The surface that this antibody Fv covers on its target, a sequence listed as bacterial phosphoglycerate kinase, is built mostly from β-strands and loops, with a small contribution from helical residues. It offers aromatic side chains to pack against, interspersed with acidic and basic ones that can form salt bridges.

Target sequence: MGLDMYACTLREPPAAPVDFEVEEATELHYWRKHPNLHGWMEQLYRQKGGNDAKFNCANLQLTADDLDRLETAIRNRTLPPTDGFFFGLSDGSEVTDDLAFVAKARAALAAGLAVFYTPWW

Starting design: VH: EVQLVQSGAEVKKPGASVKVSCKASGYTFTYYHLHWVRQAPGQGLEWIGGINPDKGHTFYRRKFQGRVTMTADTSTSTVYMELSSLRSEDTAVYYCARGDYDDDDEADYWGQGTLVTVSS VL: DVQVTQSPSSLSASVGDRVTITCRSSQSLSGLDSDKRLSWYLHKPGKAPQLLIYEASKRASGVPDRFSGSGSGTDFTLTISSLQPEDFATYYCQQQGFLSYTFGQGTKVEIK

Here is the predicted structure of the unmutated complex.
Amino acid sequence: MGLDMYACTLREPPAAPVDFEVEEATELHYWRKHPNLHGWMEQLYRQKGGNDAKFNCANLQLTADDLDRLETAIRNRTLPPTDGFFFGLSDGSEVTDDLAFVAKARAALAAGLAVFYTPWW
Amino acid sequence: EVQLVQSGAEVKKPGASVKVSCKASGYTFTYYHLHWVRQAPGQGLEWIGGINPDKGHTFYRRKFQGRVTMTADTSTSTVYMELSSLRSEDTAVYYCARGDYDDDDEADYWGQGTLVTVSS
Amino acid sequence: DVQVTQSPSSLSASVGDRVTITCRSSQSLSGLDSDKRLSWYLHKPGKAPQLLIYEASKRASGVPDRFSGSGSGTDFTLTISSLQPEDFATYYCQQQGFLSYTFGQGTKVEIK
């Protein structure tokens, strides 16, 4: 297995900012082995009180404020350097794709959907 | 050499459960998802679900939610799939398949298949 | 719920013919190279399925070069450039989305 990273939308907001369960979700964006983005997401997960020790198969809601902070980190190239056995390497080529994600996630929030991130590794 | 060896054919009555095993060898068991796919007579391939054997995390097709349970035993490198409340349309050949470590989890190695027959 | 539809459902062709099978998904997957998260499988009765193409266009190990895949987004094609007698089989595409590994309904290829 390698680090698979998903962003998805929900019709209804989740019951909590982290560690909620989902039965149906629509995939919005996918990354593979982008550890510095994953590291940024893990910092947010912990800040929101996430309880999964490895942040694996756990869900993290992304709000508009979260996306604003994420875009700043992407544009300033300040995603935290992150490694892991399955995580691969972030090499900087991801910026355009990451910004496309942020734009889609904002559009989903504007349409009344919720957005969450979930890593599978 | 990678091998996936499944348990033998089963005959079950409607309402029963069946548990099929898939023993993996020739690779690092905890590094790959293991998927289950079935084919009923005269039908196409149907994905049932999969498991991350390292953590026991499962992901099931919604159609099977509530009827399927997958577990992994890392000490024997074996995955189990249990399907409950069997009906005649569950008659099928059930395959386990390994998802590729380096790619989009496509099934690169398959077990030999296990025929499950549900009849009264 | 993602729907994956193959066309045609069956076909008959002669040895040496060029065969084209299409796969259409109701959902385009997004992200770096995600528009190519589609695989093709070959399945013969009594045998386990066999991976032919992954990432829309890459041949799996040992697959003859007469097999090729193309497409992205929602529309994908498997091409057999010169059909051989051993290519009699049912072919399946599969899109690999989040918790959604949907097979097409299959295309049965019969040789005249």
């Amino acid at each position: 297995m390698g680090l698979d990273m998903y962003a998805c939308t929900l019709r209804e907001p989740p019951a909590a900012p982290v560690d909620f369960e989902v039965e149906e979700a629509t995939e919005l964006h996918y990354w593979r082995k982008h550890p510095n983005l994953h590291g940024w997401m893990e910092q947010l997960y912990r800040q929101k009180g996430g309880n999964d020790a490895k942040f694996n198969c756990a869900n993290l809601q992304l709000t508009a404020d979260d996306l604003d902070r994420l875009e700043t980190a992407i544009r300033n190239r300040t995603l935290p350097p992150t490694d892991g056995f399955f995580f691969g390497l972030s090499d900087g080529s991801e910026v355009t794709d990451d910004l496309a994600f942020v734009a889609k996630a904002r559009a989903a929030l504007a349409a009344g959907l919720a957005v969450f991130y979930t890593p599978w590794w | 050499e990678v091998q996936l060896v499944q348990s033998g054919a089963e005959v079950k009555k409607p309402g029963a459960s069946v548990k099929v095993s898939c023993k993996a060898s020739g690779y690092t068991f905890t590094y790959y998802h293991l998927h289950w796919v079935r084919q009923a007579p005269g039908q196409g391939l149907e994905w049932i679900g999969g498991i991350n054997p390292d953590k026991g995390h499962t992901f099931y097709r919604r159609k099977f939610q509530g009827r399927v349970t997958m577990t992994a035993d890392t000490s024997t490198s074996t995955v189990y799939m249990e399907l409950s409340s069997l009906r005649s349309e569950d008659t099928a050949v059930y395959y386990c398949a390994r998802g590729d470590y380096d790619d989009d989890d496509e099934a690169d190695y398959w077990g030999q298949g296990t025929l499950v027959t549900v009849s009264s | 719920d993602v729907q994956v539809t193959q066309s045609p459902s069956s076909l008959s062709a002669s040895v040496g013919d060029r065969v084209t099978i299409t796969c259409r998904s109701s959902q385009s997957l997004s992200g770096l190279d995600s528009d190519k998260r589609l695989s093709w499988y070959l399945h013969k009765p009594g045998k386990a399925p066999q991976l032919l193409i992954y990432e829309a266009s890459k041949r799996a190990s040992g697959v003859p070069d007469r097999f090729s895949g193309s497409g992205s987004g929602t529309d994908f094609t498997l091409t057999i450039s010169s059909l051989q007698p051993e290519d009699f089989a049912t072919y399946y595409c599969q899109q690999q989305g989040f918790l959604s590994y949907t097979f097409g309904q299959g295309t049965k290829v019969e040789i005249k």

All structures and outcomes described here are computed predictions, and none has been measured. Binder residues carry the prefix VH or VL, and numbering runs sequentially along each chain instead of following an antibody scheme.

In the starting design, VH lies mainly over target loops, including M1, K54, C57 and F86. VL meets strand residues such as Y6, E27 and Y30, and both chains reach target W120. Each mutant is made from the current lead and compared with it, beginning with the starting design.

## VL L99I

Predicted engagement of the target by the VL L99I mutant persists essentially unchanged. The leucine, in CDR-L3, rests against target W120, and isoleucine does the same. The two side chains match in size and differ in where they branch, so the tryptophan appears to accept some variation in the shape of its nonpolar partner. The mutation is not kept.

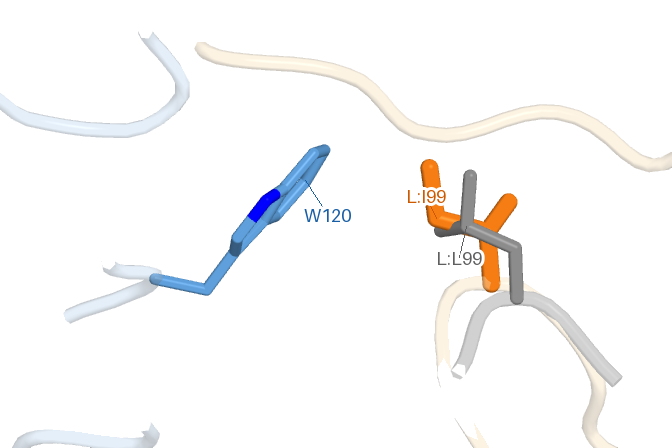
VL L99I beside target W120, with the old side chain in gray, the new one in orange and the target in blue. Each close-up shows one of several predicted models, with close polar atoms joined by dashes; the text follows the consensus of the predictions, so the two can differ.

## VH D103Y

The VH D103Y mutant is much like the current lead in predicted binding. In CDR-H3, the aspartate's backbone forms a hydrogen bond with target R32, whereas tyrosine only grazes target Y30 and R32. VH N52 also loses its contact with target M1. These interactions seem to contribute little, and the current lead keeps its aspartate.

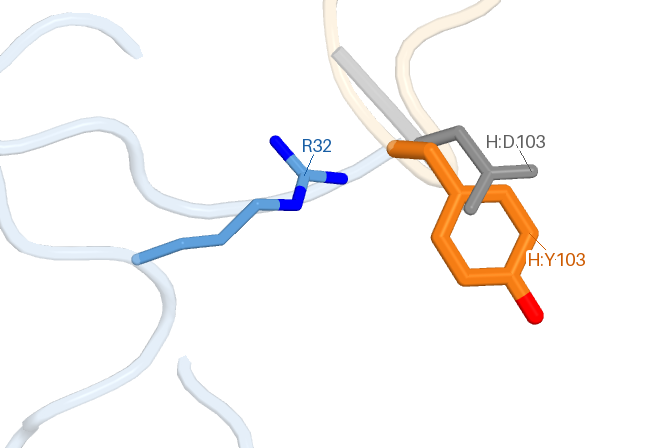
VH D103Y, shown with target R32.

## VH Y31D

If we introduce VH Y31D, we see steady binding in the prediction. The CDR-H1 tyrosine lies against target F85 and F86 and makes a main-chain hydrogen bond with the backbone of target M1. Aspartate retains only glancing contact with M1 and F86. An aromatic cluster can look important in a structure, yet this one is apparently dispensable. With nothing gained, the tyrosine stays.

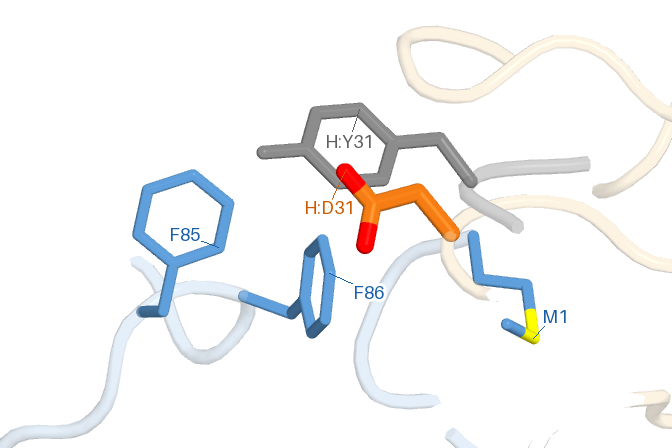
VH Y31D, shown with target M1, F85 and F86.

## VL R37F

Predicted affinity for the target after VL R37F is sharply reduced. This CDR-L1 arginine forms a salt bridge with target E27 while lying against target Y30. Phenylalanine could in principle meet the tyrosine, but it offers no charge to the glutamate. The mutant cannot be placed reliably on the target, so blaming the lost ion pair is an inference from the original contacts. The mutation is dropped.

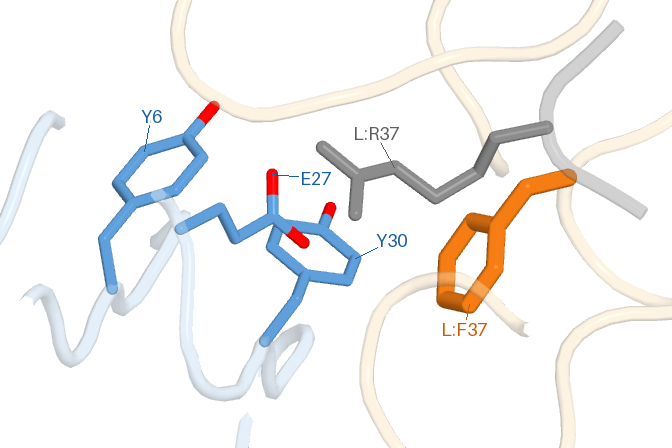
VL R37F, shown with target Y6, E27 and Y30.

## VL L99G

Introduced into this binder, VL L99G is a large setback for predicted binding. Glycine removes the side chain that meets target W120 and makes the loop more flexible, and no dependable bound structure emerges. Read alongside the tolerated isoleucine, this suggests that the position needs nonpolar bulk, whether to cover the tryptophan or to hold CDR-L3 in shape. Leucine is retained.

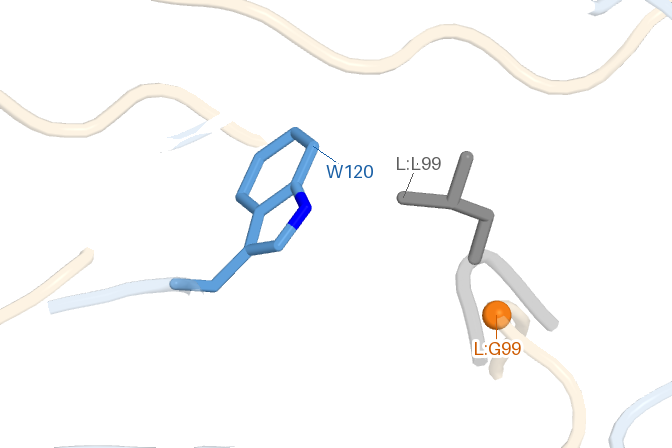
VL L99G laid onto the pose of the current lead, with target W120.

## VL R37H

Modelled engagement of the target by the VL R37H mutant wanes steeply. Its position on the target is too uncertain for new contacts to be read. Histidine can form hydrogen bonds, but it is shorter than arginine and mostly uncharged at neutral pH. Polarity alone therefore seems a poor substitute for the salt bridge to target E27, and the current lead stands.

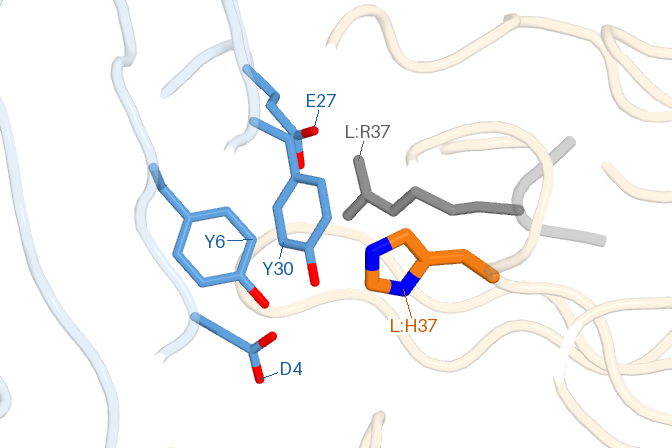
VL R37H, shown with target D4, Y6, E27 and Y30.

## VH H57K

The VH H57K mutant is predicted to be a stronger binder than the current lead. Histidine at this CDR-H2 position touches target N56 and C57. Lysine keeps the C57 contact, lies against target W120 and forms a salt bridge with target E21. Its construction plausibly suits the site, with a hydrocarbon stem for the ring and a charged tip for the carboxylate.

The surroundings adjust as well. VH H33 gains contact with target W120, and VH N52 and VH K55 with target C57. Meanwhile VH Y31 leaves target F85, and VH N52 gives up its contact with target M1 and its hydrogen bond to the backbone of target W121. The new salt bridge is thus a likely contributor within a wider rearrangement. This mutant becomes the current lead.

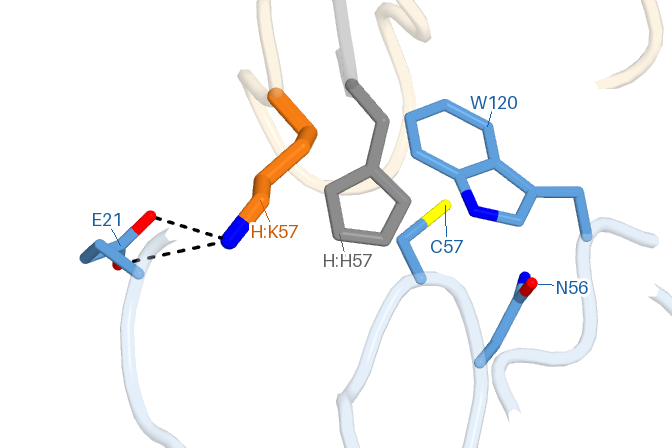
VH H57K, shown with target E21, N56, C57 and W120.

## VL R37Y

If we introduce VL R37Y, we see far looser predicted binding. The mutant has no trustworthy placement on the target. Tyrosine adds a hydroxyl to the ring already tried here, but it remains neutral and presumably cannot replace arginine as a partner for target E27. The mutation is set aside.

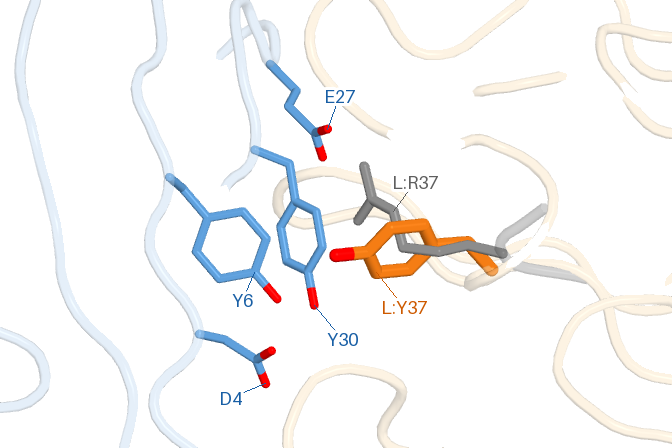
VL R37Y laid onto the pose of the current lead, with target D4, Y6, E27 and Y30.

## VL L32H

Computed affinity after VL L32H is about the same. The CDR-L1 leucine uses its backbone to form a hydrogen bond with target D97, while histidine instead settles against target E94 and D97. Either the exchange is roughly even or this part of the interface bears little load. The leucine remains.

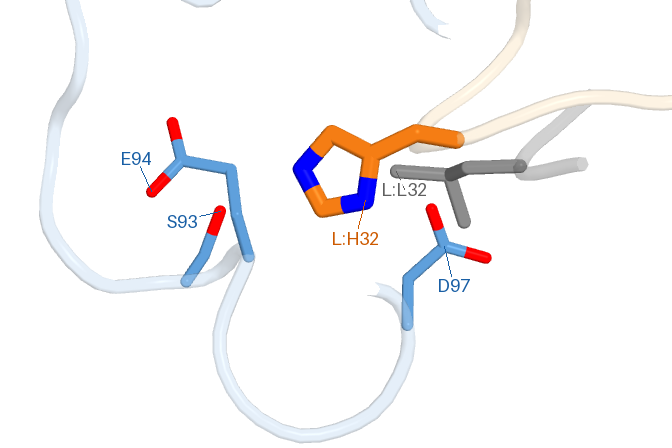
VL L32H, shown with target S93, E94 and D97.

## VL R37F in the VH H57K background

Introduced into a binder that now carries VH H57K, VL R37F is again a severe setback for predicted binding. The arginine that engages target E27 and Y30 is gone, and once more no bound arrangement can be assigned with confidence. The added salt bridge from VH to target E21 evidently does not compensate. The current lead is unchanged.

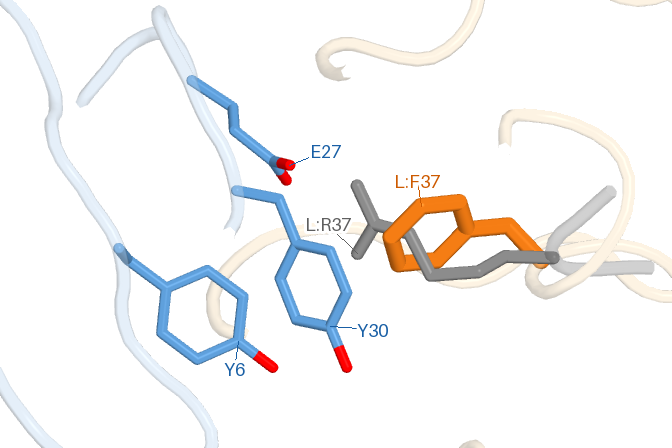
VL R37F in the VH H57K background, shown with target Y6, E27 and Y30.

## VL R37M

Predicted engagement of the target by the VL R37M mutant falls sharply. Here the contacts can be read: methionine, long and flexible, preserves the packing against target Y30 but cannot form the salt bridge with target E27. Elsewhere, VL F98 loses contact with target W120, while VH Y31 regains target F85 and VL L32 packs against target D97.

Packing against the tyrosine is thus not enough. Every replacement tried at VL R37 lacks a stable positive charge, which makes the missing ion pair the simplest explanation for them all. Arginine is kept.

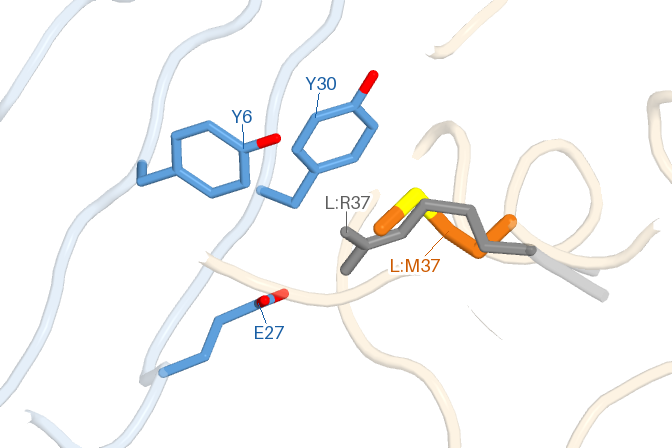
VL R37M, shown with target Y6, E27 and Y30.

## VH G99L

The VH G99L mutant is predicted to be a far stronger binder than the current lead. Neither glycine nor leucine at this position, at the base of CDR-H3, makes sustained contact with the target. The differences appear elsewhere: VH Y32 now meets target M1, and VH N52 rests on target W120 and recovers its hydrogen bond to the backbone of target W121. VH Y101 loses contact with target M1, and the backbone of VH D102 loses a hydrogen bond to target R32.

These exchanges do not clearly account for so large a gain. Leucine may restrict the loop's motion or fill space within the antibody, helping to position the residues that do touch the target. The mutant, carrying VH H57K and VH G99L, becomes the current lead.

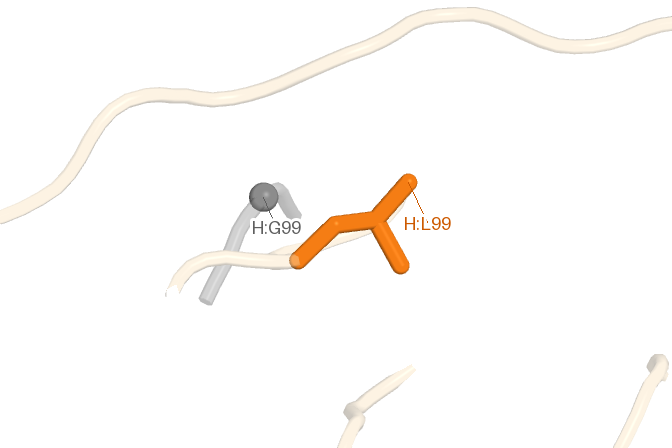
VH G99L, with no target residue close enough to be drawn.

## VH E106D

If we introduce VH E106D, modelled binding holds steady. The mutation shortens a CDR-H3 side chain while preserving its charge, and neither version has a lasting contact with the target. A hydrogen bond from VH D102 to the backbone of target M1 disappears at no evident cost. The mutation is not carried forward.

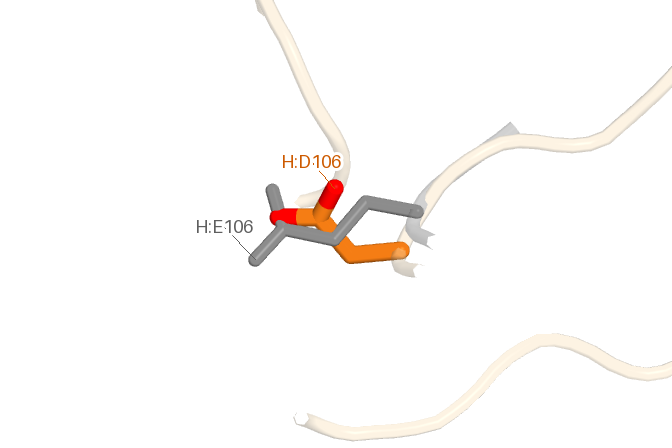
VH E106D, with no target residue near enough to appear.

## VH P53I

Predicted affinity after VH P53I is improved. Neither residue at this CDR-H2 position engages the target consistently, and the only change seen is loss of the hydrogen bond from VH D102 to the backbone of target M1, so the contacts do not explain the gain. Possibly, releasing proline's constraint on the backbone lets its neighbors sit more comfortably on the target. The mutation joins the current lead.

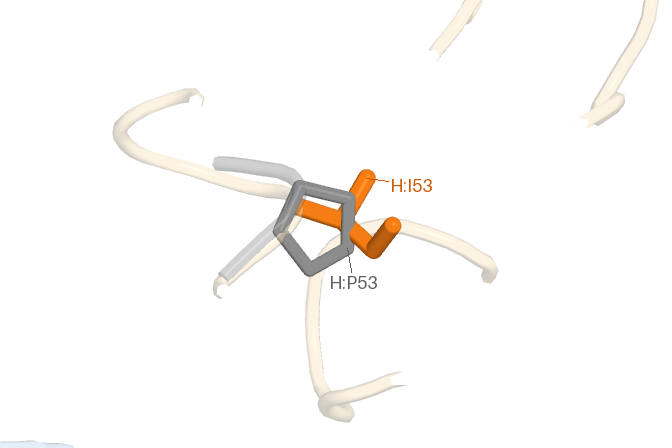
VH P53I, with no target residue within drawing range.

## VH Y32F

Introduced into this binder, VH Y32F is a neutral change for predicted binding. Tyrosine and phenylalanine at this CDR-H1 position both lie against target M1, which suggests that the ring supplies the contact and the hydroxyl adds little. The tyrosine is retained.

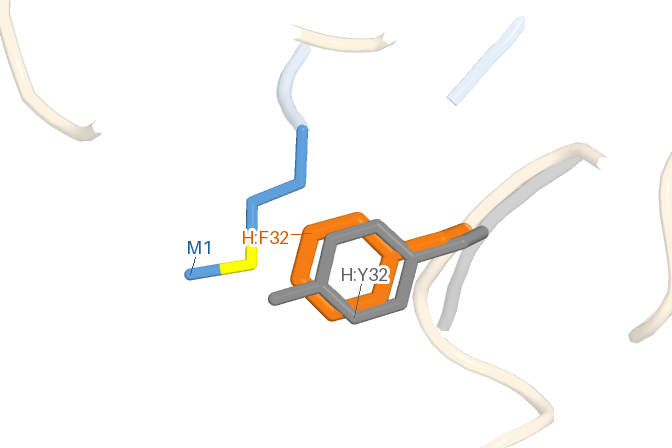
VH Y32F, shown with target M1.

## The final design and what the target favors

The best design of the series carries VH P53I, VH H57K and VH G99L, with VL unchanged. Its predicted binding is far better than that of the starting design, and its interface is modelled with confidence.

Final design: VH: EVQLVQSGAEVKKPGASVKVSCKASGYTFTYYHLHWVRQAPGQGLEWIGGINIDKGKTFYRRKFQGRVTMTADTSTSTVYMELSSLRSEDTAVYYCARLDYDDDDEADYWGQGTLVTVSS VL: DVQVTQSPSSLSASVGDRVTITCRSSQSLSGLDSDKRLSWYLHKPGKAPQLLIYEASKRASGVPDRFSGSGSGTDFTLTISSLQPEDFATYYCQQQGFLSYTFGQGTKVEIK

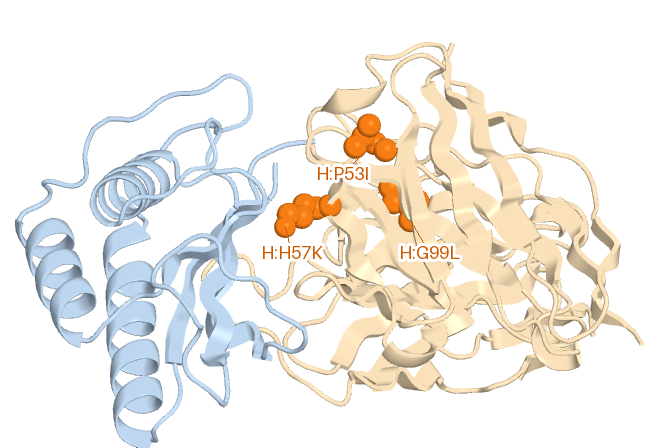
The whole final complex, with the target in pale blue, the binder in pale orange and the side chains that differ from the start as orange spheres.

The predictions favor long, positively charged side chains where the target presents a glutamate near an aromatic ring: arginine at VL 37 for target E27 and Y30, and lysine at VH 57 for target E21 and W120. They also favor nonpolar bulk against W120, supplied by leucine or isoleucine at VL 99. Behind the contact surface, they prefer leucine to glycine at VH 99 and isoleucine to proline at VH 53, perhaps for the sake of loop shape.

Other contacts in the final model are untested by mutation. VH N52 and VH F59 help cover target W120, and VL F98 lies among target Y6, C8, A25, E27 and T118. Salt bridges join VH D54 to target K54, VH K55 to target D52 and VH R62 to target E24. VH D102 pairs with target R32 and K33, and VH D104 also reaches K33.

VH 31, 32, 103 and 106 and VL 32 each tolerate the one substitution tried, without benefit. What the predictions argue against is stripping VL 99 down to glycine, or replacing the arginine at VL 37 with a neutral side chain, even one that preserves the packing.